# Side chains at the interface of a minibinder and a Bacillota enzyme

The surface that this binder is modelled to cover belongs to a putative enzyme from Bacillota, possibly a single domain of it. Built mostly from helices and loops, the site mixes leucine, phenylalanine, methionine and tyrosine side chains with acidic and basic ones.

Target sequence: MEPELLIICCGNRYSSDDAVGLHVAWKLKEMKLPEGVQLIEAGTPGLNLLDLWEGVQQVIIVDAVISGSDPGIIHLFDGASLPPRGFLPLCLHGFNVIDAIELARKMDRLPARLRILGIEILTEEAYYEGLSERVAAAVEPACERVLEEAAKMRG

The binder is a 75-residue miniprotein with three helices.

Starting sequence: SQKEEIKAILSALHRKAMRYVRKLEERGDDDEMTLRDIERLEIMARNALRIKREVEELGEPLTDMEYYILKSAFA

Predicted structure:
Amino acid sequence: MEPELLIICCGNRYSSDDAVGLHVAWKLKEMKLPEGVQLIEAGTPGLNLLDLWEGVQQVIIVDAVISGSDPGIIHLFDGASLPPRGFLPLCLHGFNVIDAIELARKMDRLPARLRILGIEILTEEAYYEGLSERVAAAVEPACERVLEEAAKMRG
Amino acid sequence: SQKEEIKAILSALHRKAMRYVRKLEERGDDDEMTLRDIERLEIMARNALRIKREVEELGEPLTDMEYYILKSAFA
Repeated sequence: MEPELLIICCGNRYSSDDAVGLHVAWKLKEMKLPEGVQLIEAGTPGLNLLDLWEGVQQVIIVDAVISGSDPGIIHLFDGASLPPRGFLPLCLHGFNVIDAIELARKMDRLPARLRILGIEILTEEAYYEGLSERVAAAVEPACERVLEEAAKMRG
Repeated sequence: SQKEEIKAILSALHRKAMRYVRKLEERGDDDEMTLRDIERLEIMARNALRIKREVEELGEPLTDMEYYILKSAFA
């Protein structure tokens, strides 16, 4: 049975702050999720994002962003009204989260409610494991915000 | 093996990307955003096959780090 709400945490463990979404997932796994809410740790799914949320009505994506704000700032985006791609230059692992959302919209495969929780990062240096201090400090607030948004979306 | 798993992932990604290219082309939209989506998907498909070939040509097994990086990036 598909969950009522799916939390998809994205990131690359070996790319510095680009792992922040995975850290959120690891912290959320230590907590009790509300009934009907599932969490998956998705790496950098790209095009596969459409398959991950297939049949799910409510989705929260947690990912790193670089937008010019201070590291650790938590952004919330509505998947239906995301800004143009040039405004949110996300990960360059081929087909990023924004590309996938755009394709899903064109194919009429977006979830009914989609939120993106973006955590502003400092560095995505490859072959480095560990979060910068300010990004690490955002993990617990991000978990709280994810659960708050999940409650709002269901209510 | 880790090599065979990664090659299978990359093959599947190539097929999926090209399937969406065909779907977008069948829609007939030629706006800038659609053309960019097609271009990006084609680049993804080409890169998937290139990386698959590089993995095939390795004389040694993938290290655990190489495996996790490739799987994280493409699965």

All structures and effects on binding described here come from computational prediction, and none from a laboratory measurement. Each step mutates the running best, which is initially the starting design, and compares the variant with it. Mutations are always in the binder.

## Step 1: Tyr20Phe + Phe74Tyr

Variant Tyr20Phe + Phe74Tyr is predicted to lower affinity. It removes a hydroxyl from helix 1 and adds one to helix 3. Neither it nor the starting design can be placed reliably on the target, so no contact explains the result.

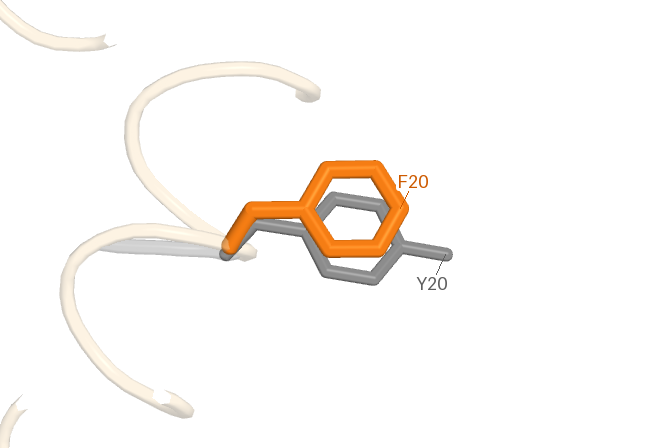
Tyr20Phe, with the old binder laid onto the new pose and no target residue near enough to draw; close-ups show the old side chain in gray, the new in orange and target residues in blue. Only one of the repeated predictions is pictured each time, with dashes for its possible hydrogen bonds; the text follows the consensus of the predictions, so the two can differ.

## Step 2: Thr34Glu + Ala73Tyr

The Thr34Glu + Ala73Tyr mutant is expected to bind less avidly than the running best. Helix 2 gains a negative charge and helix 3 a bulky ring, but the binder's placement is too uncertain to say what either meets.

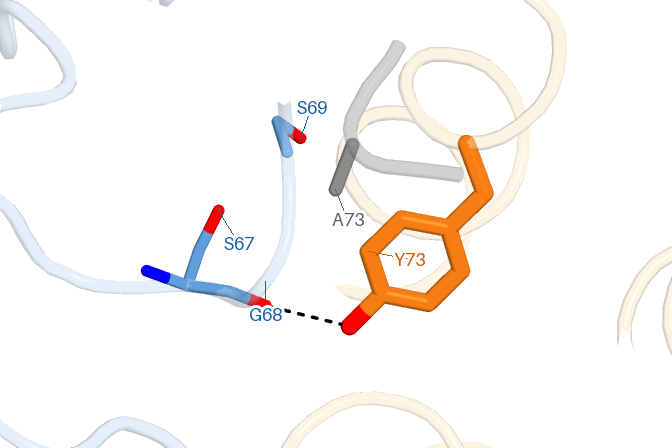
Ala73Tyr with target Ser67, Gly68 and Ser69, the old binder superimposed on the new pose.

## Step 3: Lys16Gln + Ala17Trp

Lys16Gln + Ala17Trp leaves the binder's predicted hold on the target looser. Helix 1 loses a positive charge and acquires a large aromatic group next door. Without a trustworthy arrangement of the two proteins, the cause stays open.

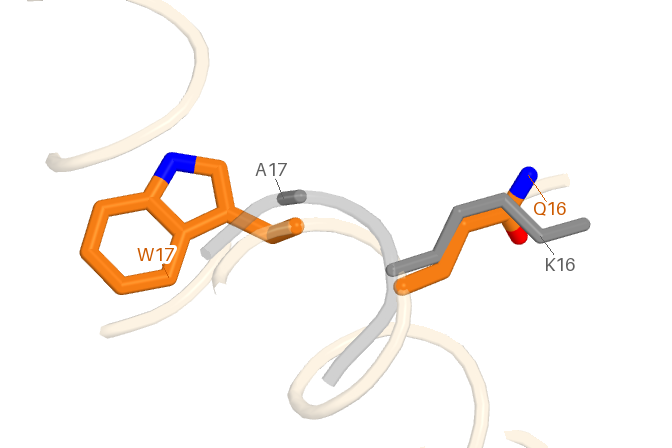
Lys16Gln + Ala17Trp, with the old binder overlaid on the new pose and no target residue within drawing range.

## Step 4: Tyr20Phe + Tyr68Trp

Variant Tyr20Phe + Tyr68Trp is computed to be affinity-lowering. Both positions, in helices 1 and 3, stay aromatic but lose a hydroxyl. No dependable contacts emerge, and although Tyr20Phe also appears in step 1, neither variant isolates it.

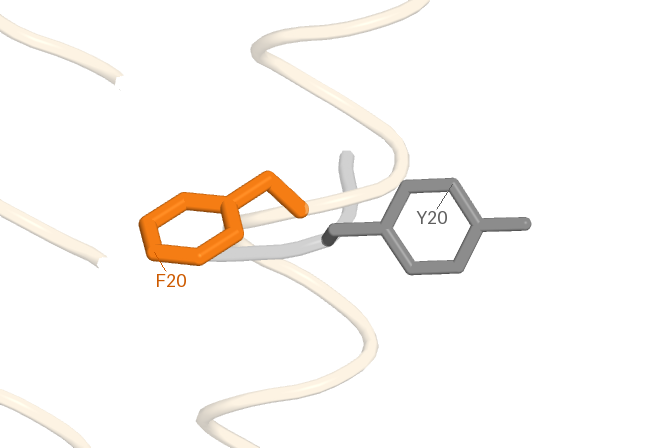
Tyr20Phe, with the old binder laid onto the new pose and no target residue close enough to show.

## Step 5: Leu41Arg + Ala75Met

The Leu41Arg + Ala75Met mutant is predicted to bind less avidly than the running best. A hydrophobic residue in helix 2 becomes charged, and the side chain at the binder's tail lengthens. The binding geometry is again unresolved, and the starting design remains the running best.

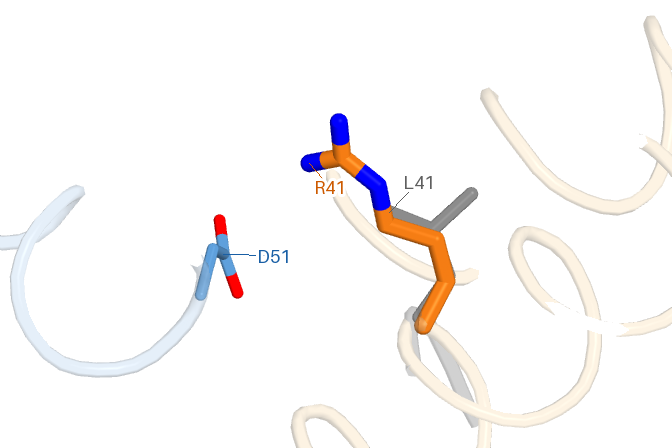
Leu41Arg with target Asp51, the old binder superimposed on the new pose.

## Step 6: Leu13Tyr + Asp37Leu

Leu13Tyr + Asp37Leu makes the modelled hold far tighter, and the binder now takes a well-defined position. Tyr13, in helix 1, lies against target Leu47, Asn48 and His93 and hydrogen-bonds to the backbone of that leucine. Leu37, in helix 2, nestles against target Phe95, Glu102 and Leu103.

An aspartate here would put a negative charge beside hydrophobic groups and another acid, so leucine plausibly suits the site better. Either mutation could account for much of the gain, and both are carried forward.

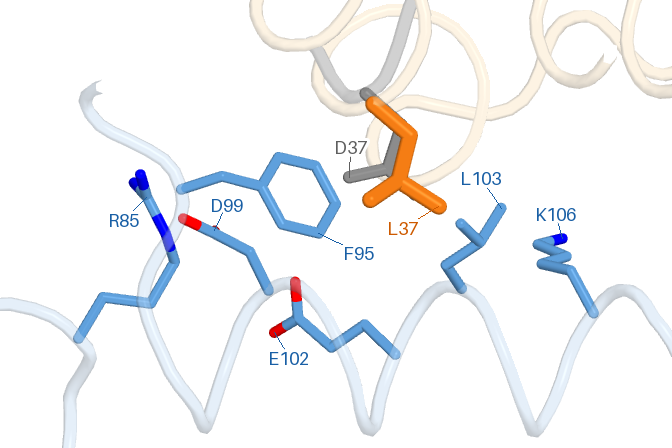
Asp37Leu among target Arg85, Phe95, Asp99, Glu102, Leu103 and Lys106.

## Step 7: Met33Asn + Ala73Leu

Variant Met33Asn + Ala73Leu is predicted to roughly preserve affinity. In helix 2, Met33 rests on target Glu102 and Lys106, which Asn33 only grazes. In helix 3, Ala73 contacts target Leu92 and makes a backbone hydrogen bond to His93, whereas Leu73 brushes target Thr44 and Pro45.

New contacts may compensate: binder Leu37 reaches target Lys106, and binder Ser72 hydrogen-bonds to target Thr44. Neither mutation is kept.

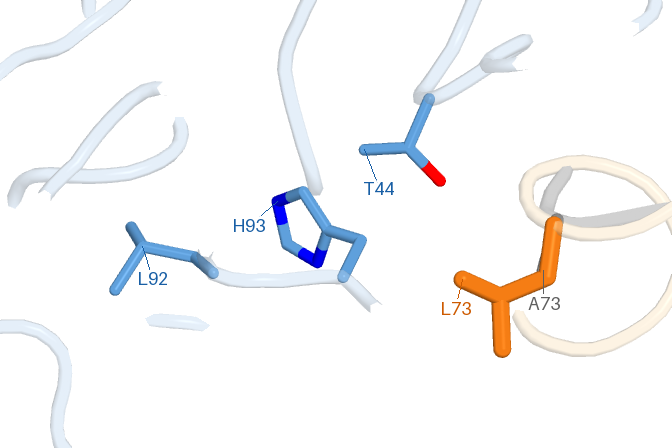
Ala73Leu with target Thr44, Leu92 and His93.

## Step 8: Leu24Pro + Arg36Gly

The Leu24Pro + Arg36Gly mutant is expected to bind far less avidly than the running best. Leu24, in helix 1, fits against target Leu103, Lys106 and Met107, while Pro24 makes no lasting contact. Binder Lys23 also loses target Met107, and binder Arg27 its hydrogen bond to the target Lys106 backbone.

Proline lacks the amide hydrogen that helices rely on, so it may distort this stretch. Position 36 has no persistent contact before or after, though glycine could destabilize helix 2. The pair is dropped.

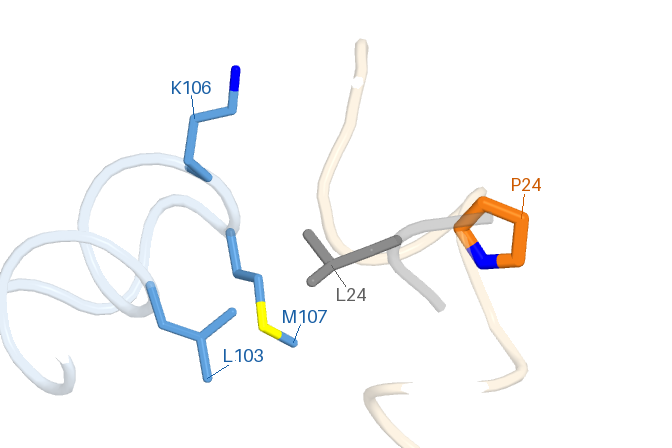
Leu24Pro with target Leu103, Lys106 and Met107.

## Step 9: Arg36His + Arg40Asp

Arg36His + Arg40Asp loosens the predicted hold. In helix 2, Arg40 forms a salt bridge with target Asp99 and hydrogen-bonds to the backbone of target Gly94. Asp40 instead touches target Phe95 and brings its negative charge close to Asp99, while binder His36 merely skims target Arg85. Turning attraction into repulsion is the likeliest cost, and the running best stands.

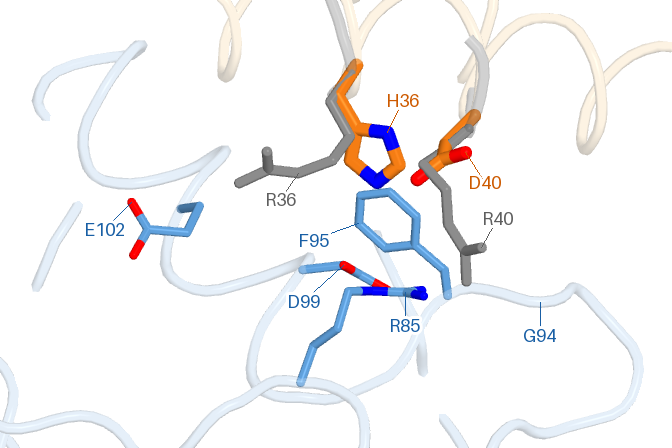
Arg36His + Arg40Asp with target Arg85, Gly94, Phe95, Asp99 and Glu102.

## Step 10: Tyr68Asn + Ala73Thr

Variant Tyr68Asn + Ala73Thr is computed to have about the same affinity as the running best. Tyr68 leans on target Arg13 and Tyr14, and Asn68 substitutes a hydrogen bond to Tyr14, perhaps a fair exchange. Thr73 gives up alanine's contacts with target Leu92 and His93 for a light touch on Thr44 and Pro45. As in step 7, those alanine contacts seem dispensable. Neither mutation is adopted.

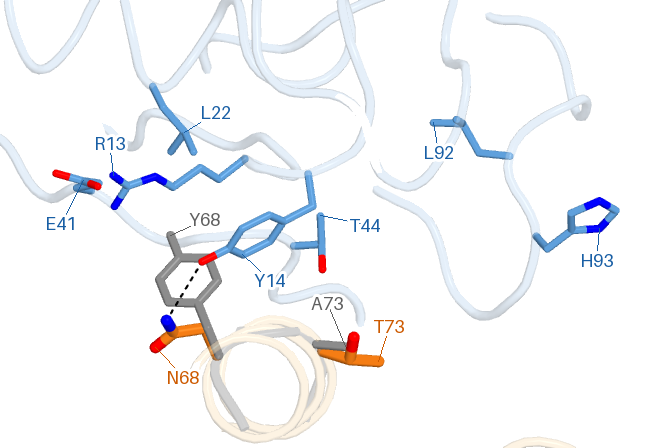
Tyr68Asn + Ala73Thr with target residues including Arg13, Tyr14, Thr44, Leu92 and His93.

## Step 11: Tyr20Leu + Arg27Tyr

Tyr20Leu + Arg27Tyr leaves the modelled hold looser. From helix 1, Tyr20 spans target Leu47, Leu50, Leu103 and Met107 and hydrogen-bonds to Arg109. The smaller Leu20 retains only target Leu47 and Met107. Further along the helix, Tyr27 contacts target Met107 in place of Lys106.

The loss probably reflects how well tyrosine at position 20 combines a broad hydrophobic face with a polar tip, though Arg27Tyr may contribute. Both mutations are set aside.

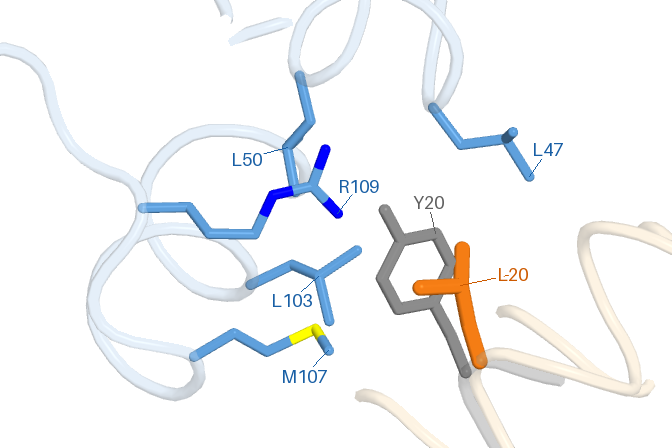
Tyr20Leu with target Leu47, Leu50, Leu103, Met107 and Arg109.

## Step 12: Leu41Gln + Tyr68Gly

The Leu41Gln + Tyr68Gly mutant is predicted to bind far less avidly and is not retained. Gln41, in helix 2, still meets target Phe95, but offers a polar amide where leucine offers hydrocarbon. Gly68 loses the tyrosine's contact with target Arg13 and scarcely reaches Tyr14. Binder Leu37 gains a contact with target Lys106.

Step 10 suggests that the ring at position 68 is replaceable. Glycine, however, supplies no side-chain hydrogen bond and may loosen helix 3, so both mutations could be costly.

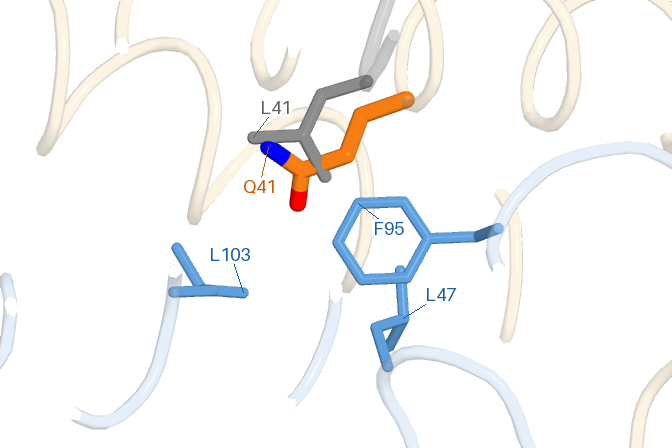
Leu41Gln with target Leu47, Phe95 and Leu103.

## Step 13: Lys16Thr + Arg40Tyr

Variant Lys16Thr + Arg40Tyr is predicted to lower affinity sharply. Lys16, in helix 1, lies along target Leu47, hydrogen-bonds to Asn48 and forms a salt bridge with Asp51. The short Thr16 keeps only the leucine contact. Tyr40 rests against target Phe95 and Asp99, but lacks arginine's salt bridge and its bond to the target Gly94 backbone. Depriving both target aspartates of their positive partners probably explains the drop, and the pair is discarded.

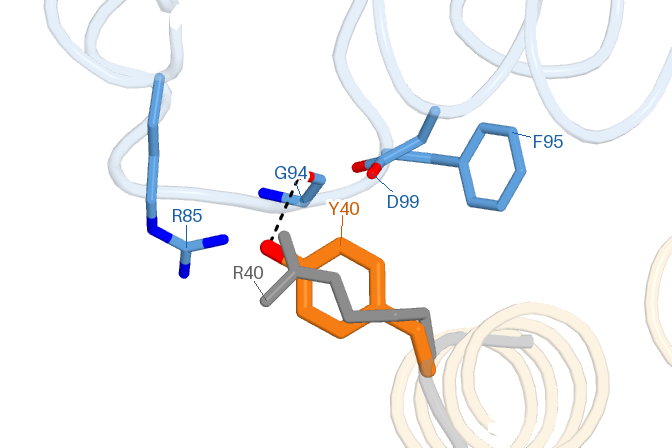
Arg40Tyr with target Arg85, Gly94, Phe95 and Asp99.

## Step 14: Leu24Gln + Ile69Met

The Leu24Gln + Ile69Met mutant is expected to bind much less avidly. Gln24 stays against target Leu103 and Lys106 but loses Met107. In helix 3, Ile69 sits on target Tyr14, whereas Met69 only grazes target Asn12 and Tyr127. Binder Met33 also parts from target Lys106.

Together with step 8, this suggests that position 24 needs a hydrophobic residue that suits a helix, although neither step changes it alone. The running best is unchanged.

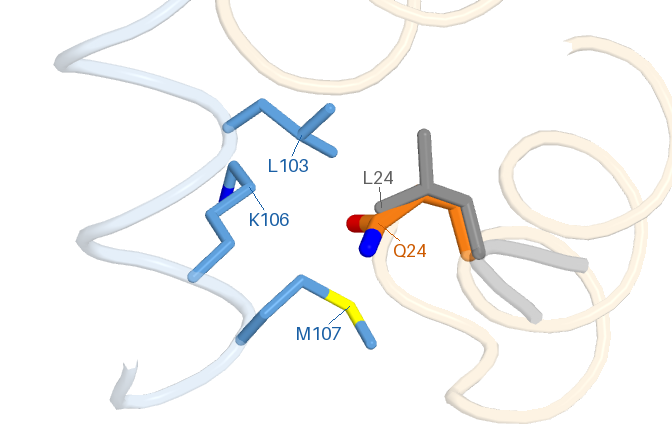
Leu24Gln with target Leu103, Lys106 and Met107.

## Step 15: Arg27Met + Met33Thr

Arg27Met + Met33Thr tightens the predicted hold. Arg27 hydrogen-bonds to the backbone of target Lys106, but also brings a positive charge near that lysine's own. Met27 gives up the bond and keeps the packing without the charge. Thr33 contacts target Glu102 and Lys106, as methionine does.

Relief of repulsion is a plausible reason. Tyr27 also removes the charge in step 11, where losing binder Tyr20 may mask any benefit. The effects cannot be separated, and both mutations join the running best.

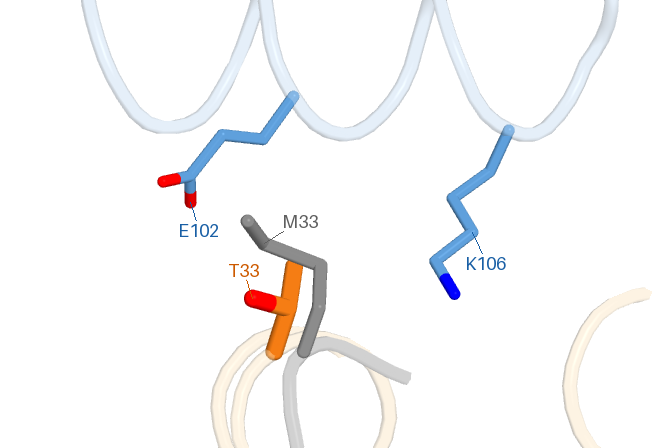
Met33Thr with target Glu102 and Lys106.

## Step 16: Leu37Phe + Phe74Leu

Variant Leu37Phe + Phe74Leu is computed to be strongly affinity-lowering. Phe37 meets the same target residues as leucine now does: Phe95, Asp99, Glu102 and Leu103. Yet binder Tyr20 loses target Leu103, and binder Leu24 loses target Lys106 and Met107, as though the larger ring props helix 1 away.

Leu74 also forfeits a backbone hydrogen bond to target Asn48, only brushing it and Thr44. Binder Tyr13 regains its bond to the target Leu47 backbone, absent in the running best, but the variant is not kept.

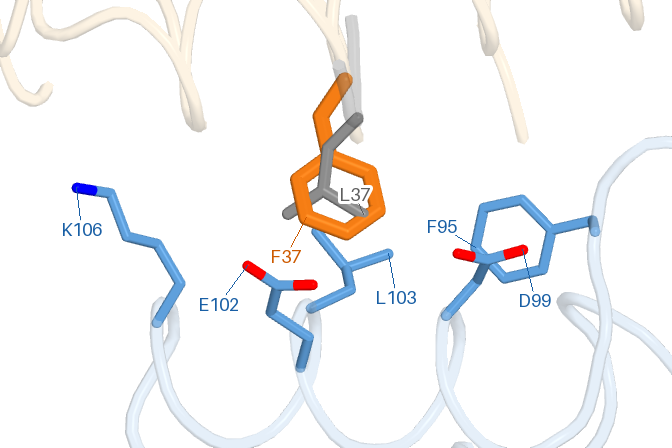
Leu37Phe with target Phe95, Asp99, Glu102, Leu103 and Lys106.

## Step 17: Arg36Lys + Leu41Ala

The Arg36Lys + Leu41Ala mutant is expected to bind about as well as the running best. Arg36 now forms a salt bridge with target Glu102 while lying near the like-charged target Arg85. Lys36 avoids that repulsion and pairs with target Asp99 as well as Glu102. Ala41 loses leucine's contact with target Leu47 and hardly reaches Phe95.

Target Leu47 also loses binder Lys16, while its backbone gains a hydrogen bond from binder Tyr13. Better charge pairing may offset poorer packing. Neither mutation is carried forward.

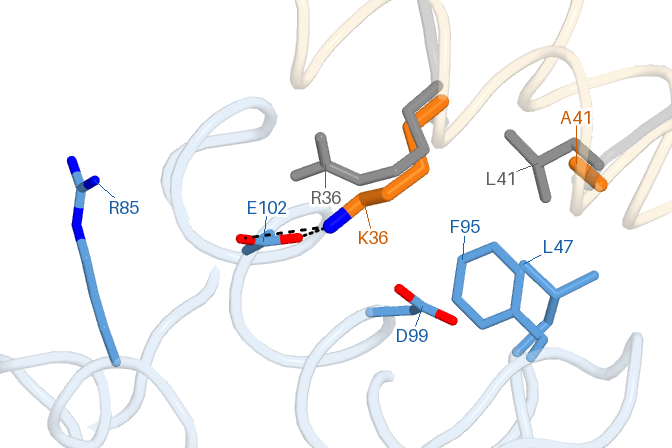
Arg36Lys + Leu41Ala with target Leu47, Arg85, Phe95, Asp99 and Glu102.

## Step 18: Leu37Phe + Ala73Glu

Leu37Phe + Ala73Glu leaves the modelled hold far looser. This time Phe37 loses target Phe95, binder Leu24 and Thr33 lose target Lys106, and binder Arg40 no longer packs against target Asp99. Position 73 changes little, skimming target Thr44 and Pro45 before and only Thr44 after.

A large loss with a different partner mutation strengthens the inference that phenylalanine fits poorly at position 37. The pair is dropped.

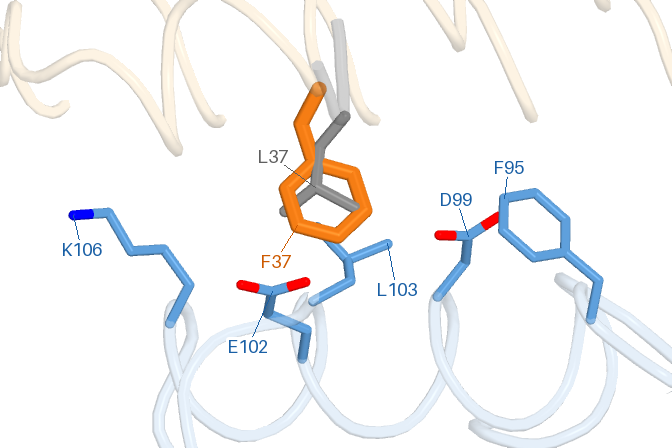
Leu37Phe among target Phe95, Asp99, Glu102, Leu103 and Lys106.

## Step 19: Ala17Val + Arg50Gln

Variant Ala17Val + Arg50Gln is predicted to lower affinity and is not adopted. Position 17, in helix 1, just grazes target Leu47 in both designs, and position 50, in helix 2, has no lasting target contact in either. These direct contacts do not explain the result.

Elsewhere, binder Met44 replaces binder Leu41 against target Leu47, and binder Arg40 loses target Phe95. Valine, which suits helices less well than alanine, may be shifting the bundle.

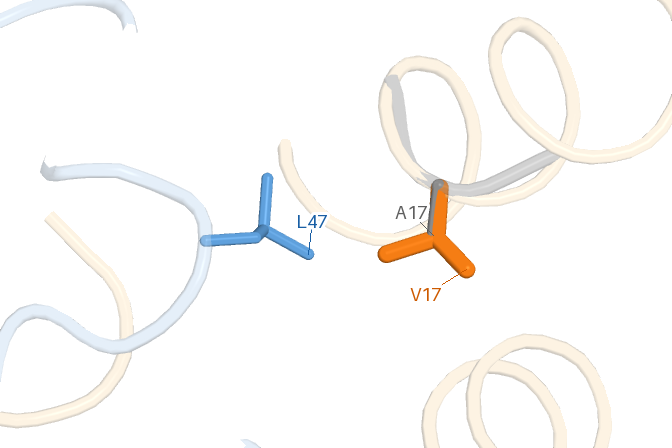
Ala17Val beside target Leu47.

## The overall best design

The best design is that of step 15, which carries Leu13Tyr + Arg27Met + Met33Thr + Asp37Leu. Its interface is modelled with confidence, and it is predicted to bind far better than the start.

Final sequence: SQKEEIKAILSAYHRKAMRYVRKLEEMGDDDETTLRLIERLEIMARNALRIKREVEELGEPLTDMEYYILKSAFA

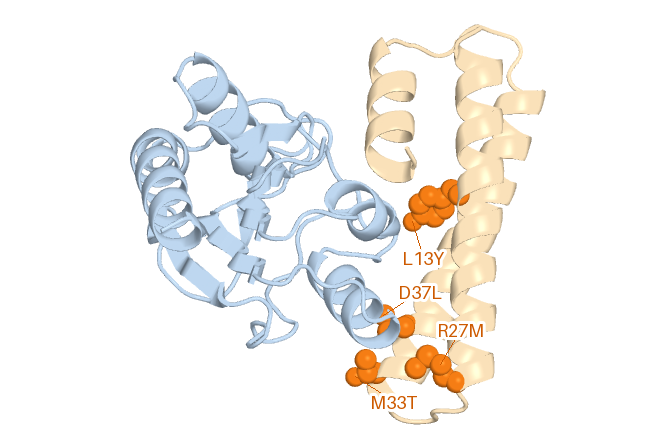
The whole final complex, with the target in pale blue, the binder in pale orange and side chains that differ from the start as orange spheres.

## What this target wants from a binder

Because the mutations come in pairs, preferences at single positions are inferences. The predictions favor a hydrophobic center over target Leu47, Phe95, Leu103 and Met107. The binder covers it with tyrosines at positions 13 and 20 and leucines at 24 and 37, supported by Leu41 and Met44.

Around that center, they favor complementary charges: binder Lys16 for target Asp51 and binder Arg40 for target Asp99, with arginine or lysine at position 36 for target Glu102. Target Lys106 appears best served by neutral or acidic neighbors, here binder Met27, Asp29, Asp31, Thr33 and Thr34. Helix 3 extends the interface to target Tyr14, Thr44 and Asn48 and allows some latitude, including asparagine at binder position 68 and leucine or threonine at 73.

The predictions disfavor aspartate or a bulky ring at binder position 37, proline or glutamine at 24, leucine at 20, and loss of the positive charges at 16 and 40. Glycine within the helices and polar residues at position 41 also appear only in variants with weaker predicted binding, and are best avoided.